Student: The target is the DRBM domain of the double-stranded RNA-binding protein Staufen homolog from Aplysia californica.

Target sequence: TPMCLINELARFNKMSHQYTLVDEQGPAHKKTFYVKLKLGDEEYSASGESIKKAQHAAAAIALVETKC

Starting nanobody, numbered sequentially: QVQLVESGGGLVQPGGSLRLSCVASGFSFDDDDNGLMGWFRQAPGKEREGLSRITLGFGAITSYSDSVKGRFTISRDNAKNTVYLQMNSLKPEDTAVYYCARLSGISLTSRLADYWGQGTQVTVSS

Tutor: All structures and binding outcomes here are computer predictions, not measurements.

Student: With the start as the reference, is the nanobody's CDR2 swap Phe58→Ser likely to gain or lose affinity?

Tutor: It is predicted to lose affinity. An aromatic ring gives way to a small polar group, but neither design has a reliable pose, so contacts cannot say why.

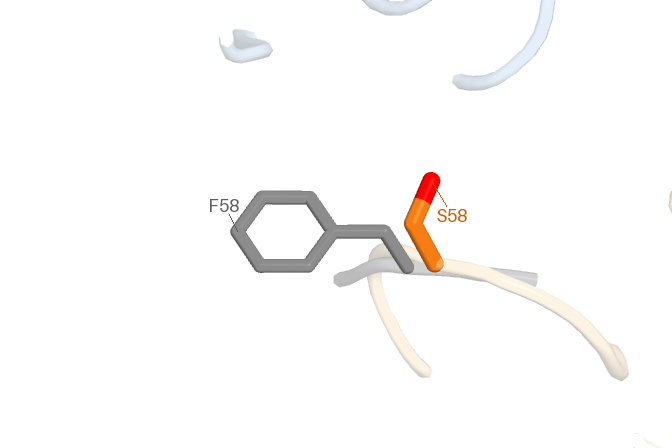
Phe58→Ser, old binder overlaid on the new pose, with the old side chain gray, the new orange, and no target residue (otherwise blue) near enough to draw. Throughout, dashed lines are the polar contacts of just the one model drawn; the discussion ignores those that don't recur across predictions.

Student: What does Gly105→Ile, in CDR3, do to affinity?

Tutor: It reduces predicted affinity. Isoleucine adds bulk and restricts the backbone, though the pose remains too uncertain to blame either.

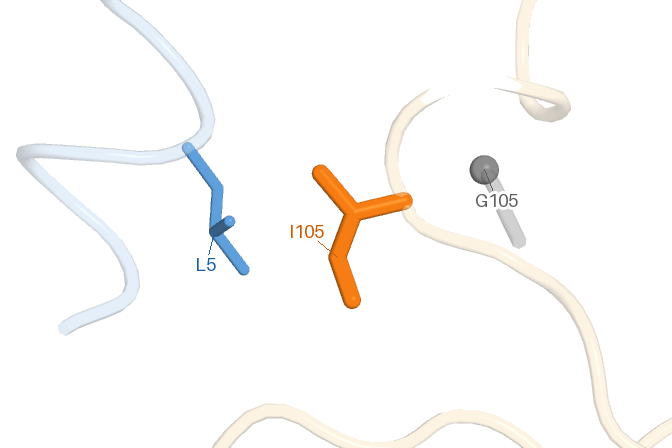
Gly105→Ile, old binder overlaid on the new pose, with target Leu5.

Student: Is complex formation favoured or disfavoured by Ser104→Leu, next door?

Tutor: Disfavoured, as modelled. The side chain turns hydrophobic, and there are no dependable contacts to interpret.

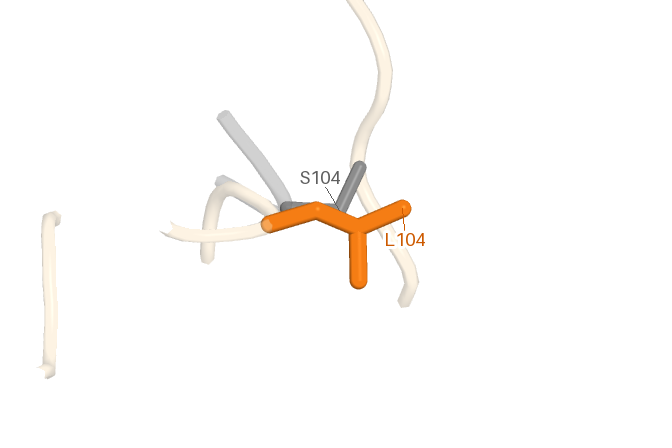
Ser104→Leu, old binder overlaid on the new pose, with no target residue in range.

Student: Is Phe58→Tyr likely to gain or lose affinity?

Tutor: A loss is predicted. The ring stays and acquires a hydroxyl, but the binder's placement is still unresolved.

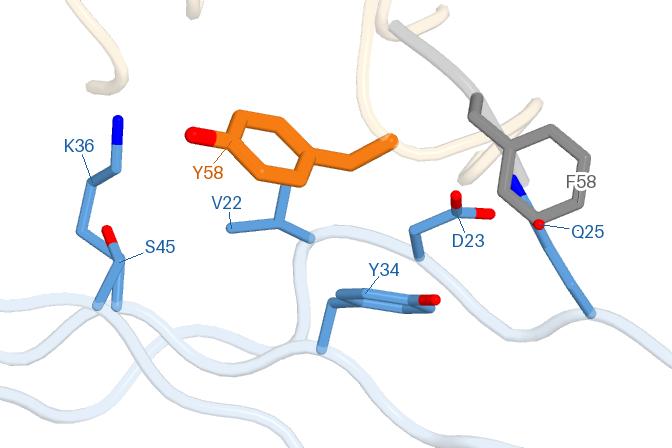
Phe58→Tyr, old binder overlaid on the new pose, with target residues including Val22, Asp23 and Tyr34.

Student: What does Phe58→Arg do?

Tutor: It lowers computed affinity. Without a trustworthy pose, what the new positive charge meets is unknown.

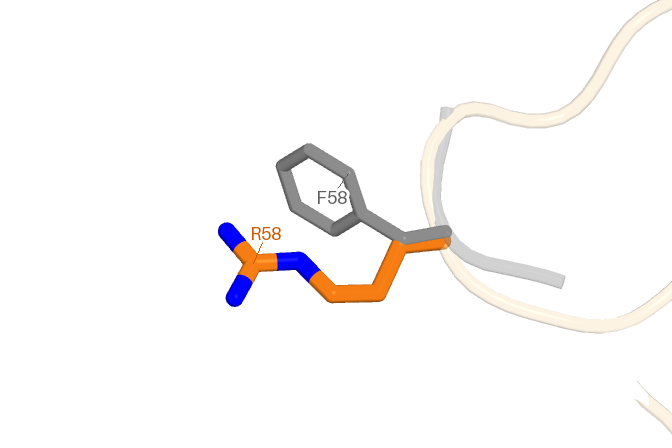
Phe58→Arg, old binder overlaid on the new pose, with no target residue nearby.

Student: Does Ile106→Gln, in CDR3, favour or disfavour the complex?

Tutor: It is predicted to disfavour it. A polar amide replaces a hydrocarbon, again with no settled pose to explain the result. The start remains the reference.

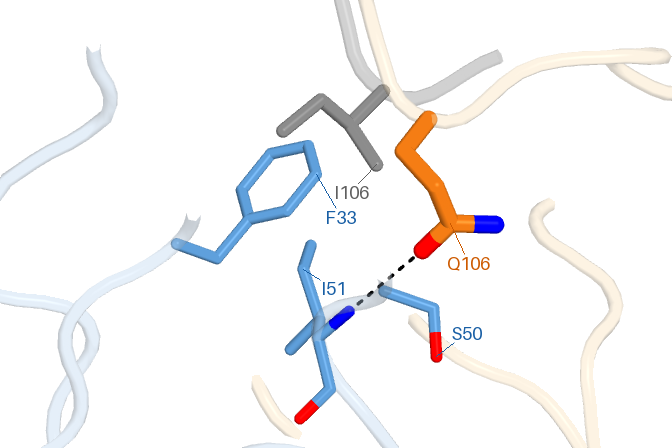
Ile106→Gln, old binder overlaid on the new pose, with target Phe33, Ser50 and Ile51.

Student: Do Gly57→Ala and Phe58→Gly together, in CDR2, gain or lose affinity?

Tutor: They gain predicted affinity, and a credible pose appears. Ala57 makes no consistent contact, while Gly58 only grazes target Lys52. The benefit may lie in loop shape, since glycine permits unusual backbone angles, but neither swap can be credited alone. This variant becomes the reference.

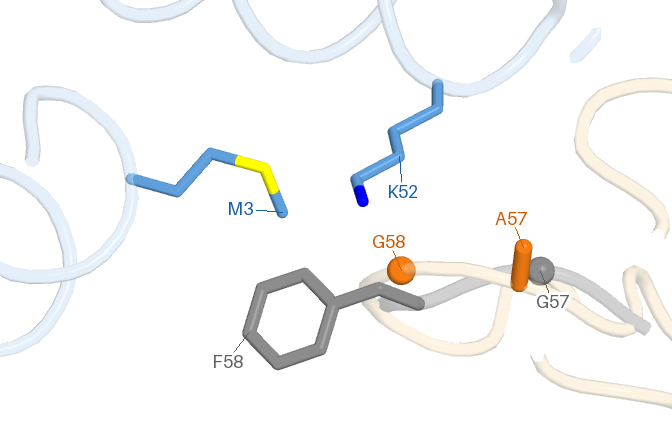
Gly57→Ala and Phe58→Gly, with target Met3 and Lys52.

Student: What does Asn34→Ser, in CDR1, do to affinity?

Tutor: It raises predicted affinity greatly. Asn34 rests against target Phe33 and Ser50; serine keeps only Phe33, but the binder's neighbouring Asp33 gains a backbone-to-backbone hydrogen bond with target Lys52. The smaller side chain plausibly lets the two backbones approach. Ser34 joins the reference.

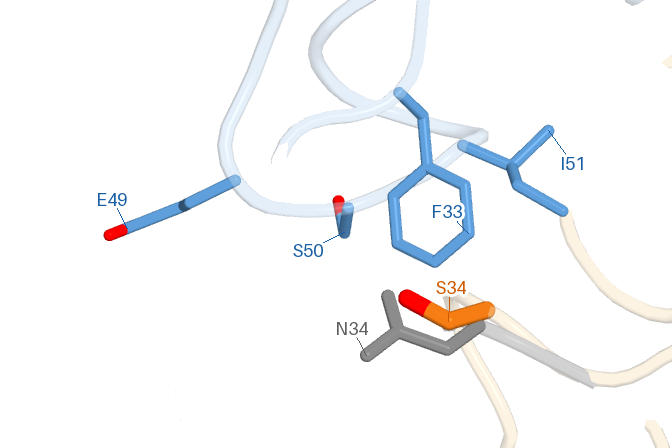
Asn34→Ser, with target Phe33, Glu49, Ser50 and Ile51.

Student: Is the complex favoured or disfavoured by Gly59→Phe, in CDR2?

Tutor: Disfavoured, in the prediction. The backbone hydrogen bond to target Gln55 survives, the ring reaches target Met3, Asn7 and Tyr19, and binder Ala57 meets target Lys52. However, binder Leu36 loses target Leu21. Fitting the ring may shift the binder away from a more valuable hydrophobic contact.

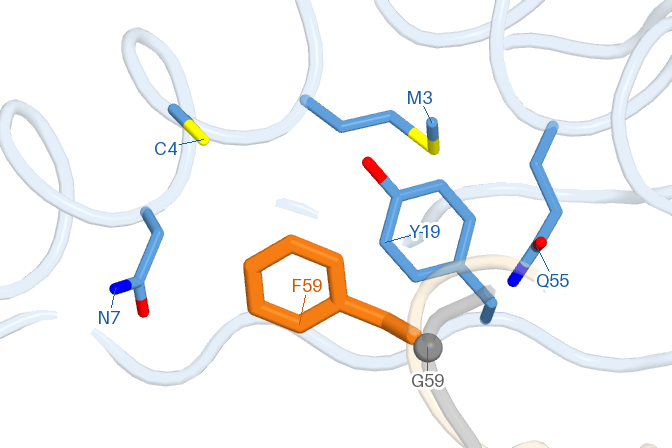
Gly59→Phe, with target Met3, Cys4, Asn7, Tyr19 and Gln55.

Student: Is Asp33→Asn, in CDR1, likely to gain or lose affinity?

Tutor: A large loss is predicted. Asp33 lies against target Lys52 and hydrogen-bonds, backbone to backbone, with both it and Ile51; with asparagine, the pose becomes uncertain. Asparagine could make the same backbone bonds, so the likelier cause is the missing negative charge beside the lysine.

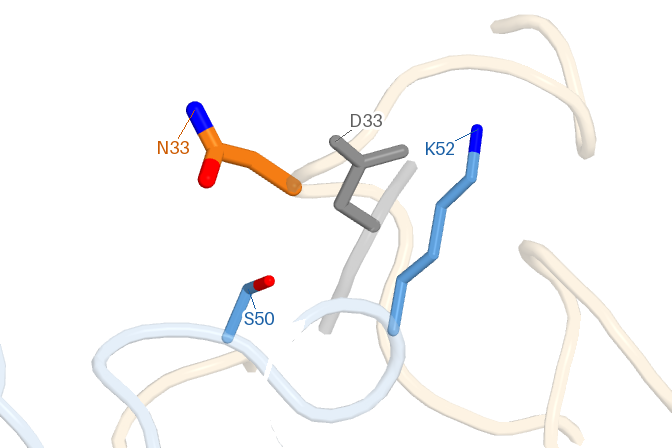
Asp33→Asn, overlaid on the reference pose, with target Ser50 and Lys52.

Student: What do Leu36→Ile in CDR1 and Ile106→Leu in CDR3 do together?

Tutor: They sharply reduce expected affinity, leaving no reliable pose. In the reference, Leu36 contacts target Leu21 and Ile51, while Ile106 sits against Leu21, Asp23 and Glu24 on a target strand. Both swaps merely move a branch, suggesting that shape matters around Leu21, though either could be responsible.

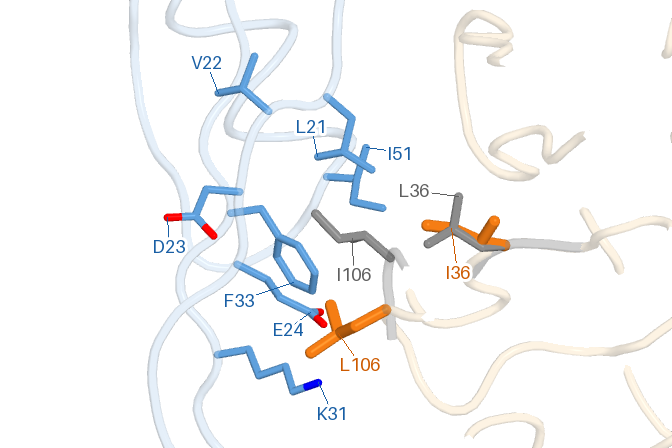
Leu36→Ile and Ile106→Leu, overlaid on the reference pose, with target residues including Leu21, Asp23, Glu24 and Ile51.

Student: Does Ile106→Asn favour or disfavour the complex?

Tutor: It strongly disfavours the modelled complex. Isoleucine covers that strand and makes a backbone hydrogen bond to target Glu24, whereas the variant cannot be placed with confidence. A polar amide is probably a poor partner for target Leu21, consistent with the earlier glutamine result.

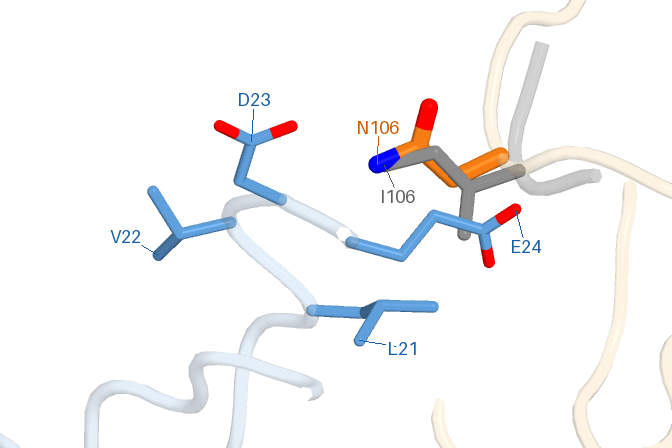
Ile106→Asn, with target Leu21, Val22, Asp23 and Glu24.

Student: Is Ile61→Met, in CDR2, likely to gain or lose affinity?

Tutor: It is expected to gain. Methionine keeps isoleucine's contacts with target Tyr19, Thr20 and Gln55 and adds Leu21 and Val35. Its longer, flexible chain seems to reach further across the hydrophobic face of the strands. Met61 enters the reference.

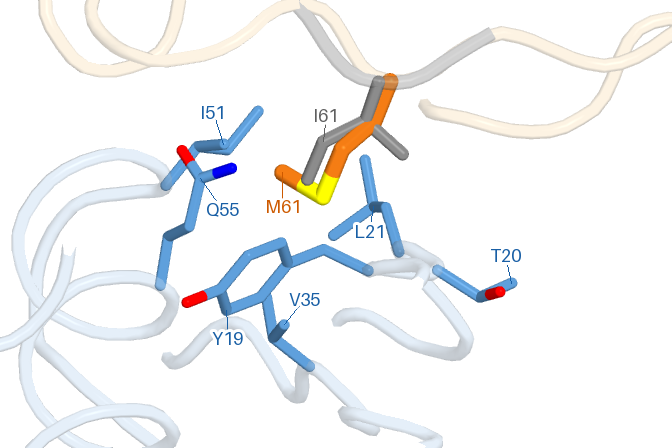
Ile61→Met, with target Tyr19, Thr20, Leu21, Val35, Ile51 and Gln55.

Student: What do Ala57→Gln in CDR2 and Gly105→Tyr in CDR3 do to affinity?

Tutor: Predicted affinity falls steeply. Ala57 only brushes target Lys52 and Gln55, as Gly105 does target Glu24 and Lys31, and the variant has no dependable pose. Larger residues may crowd these spots, but the two effects cannot be separated.

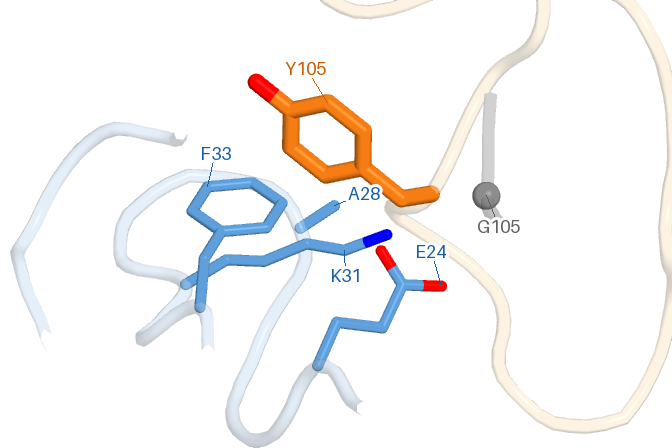
Gly105→Tyr, overlaid on the reference pose, with target Glu24, Ala28, Lys31 and Phe33.

Student: Is complex formation favoured or disfavoured by Gly58→Trp?

Tutor: Disfavoured, as computed. Glycine skims target Lys52 and Gln55, whereas tryptophan presses against Thr1, Met3, Lys52 and His56. Yet binder Leu36 again loses target Leu21, as with Phe59. The added contacts apparently fail to repay that loss.

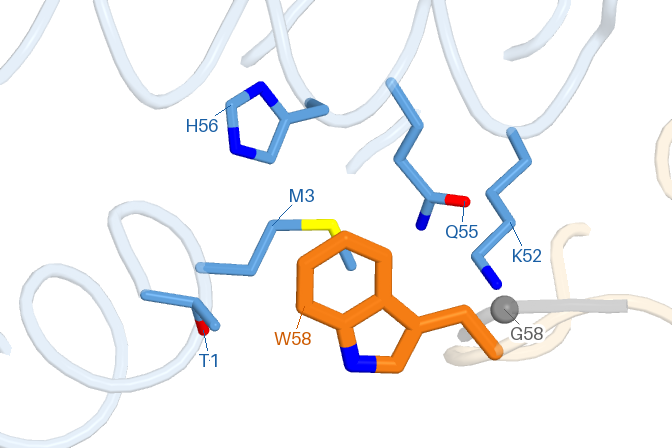
Gly58→Trp, with target Thr1, Met3, Lys52, Gln55 and His56.

Student: Is Met61→Val likely to gain or lose affinity?

Tutor: It is predicted to lose a great deal. Methionine spans target Tyr19, Thr20, Leu21, Val35 and Gln55; with valine, no convincing pose remains. Methionine outranks both isoleucine and valine, suggesting that this position needs reach as well as hydrophobicity.

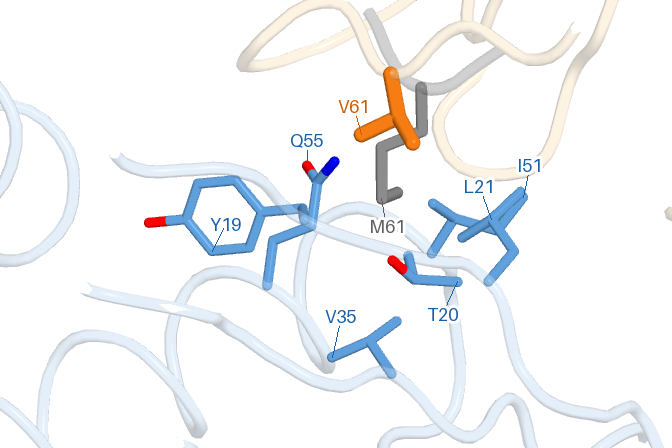
Met61→Val, with target Tyr19, Thr20, Leu21, Val35, Ile51 and Gln55.

Student: Which design ranks highest overall?

Tutor: The one carrying Asn34→Ser, Gly57→Ala, Phe58→Gly and Ile61→Met, predicted to bind far better than the start.

Its sequence: QVQLVESGGGLVQPGGSLRLSCVASGFSFDDDDSGLMGWFRQAPGKEREGLSRITLAGGAMTSYSDSVKGRFTISRDNAKNTVYLQMNSLKPEDTAVYYCARLSGISLTSRLADYWGQGTQVTVSS

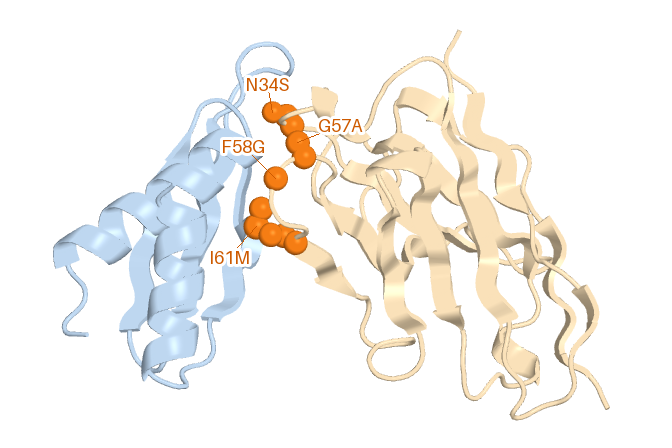
The whole final complex, target pale blue and binder pale orange, with side chains that differ from the start as orange spheres.

Student: What does this target want from a binder?

Tutor: The predictions favour well-fitted hydrophobic side chains around target Leu21: leucine at binder position 36, methionine at 61 and isoleucine at 106. At the target helix bearing Ile51 and Lys52, they favour the binder's negatively charged Asp33 and small Ser34. In the final model, that serine touches target Phe33 and hydrogen-bonds to the backbone of Ile51.

The backbones of binder Gly59, Ser104 and Ile106 add hydrogen bonds to target Gln55, Lys31 and Glu24, respectively. Binder Arg53 bonds to the backbone of target Leu21, and binder Thr55 leans on target Ile51, though no variant tests either.

The predictions also favour keeping Ala57 and glycine at 58, 59 and 105. They count against neutralising Asp33, shortening Met61, making position 106 polar, or adding rings at 58 or 59 that gain contacts while parting binder Leu36 from target Leu21.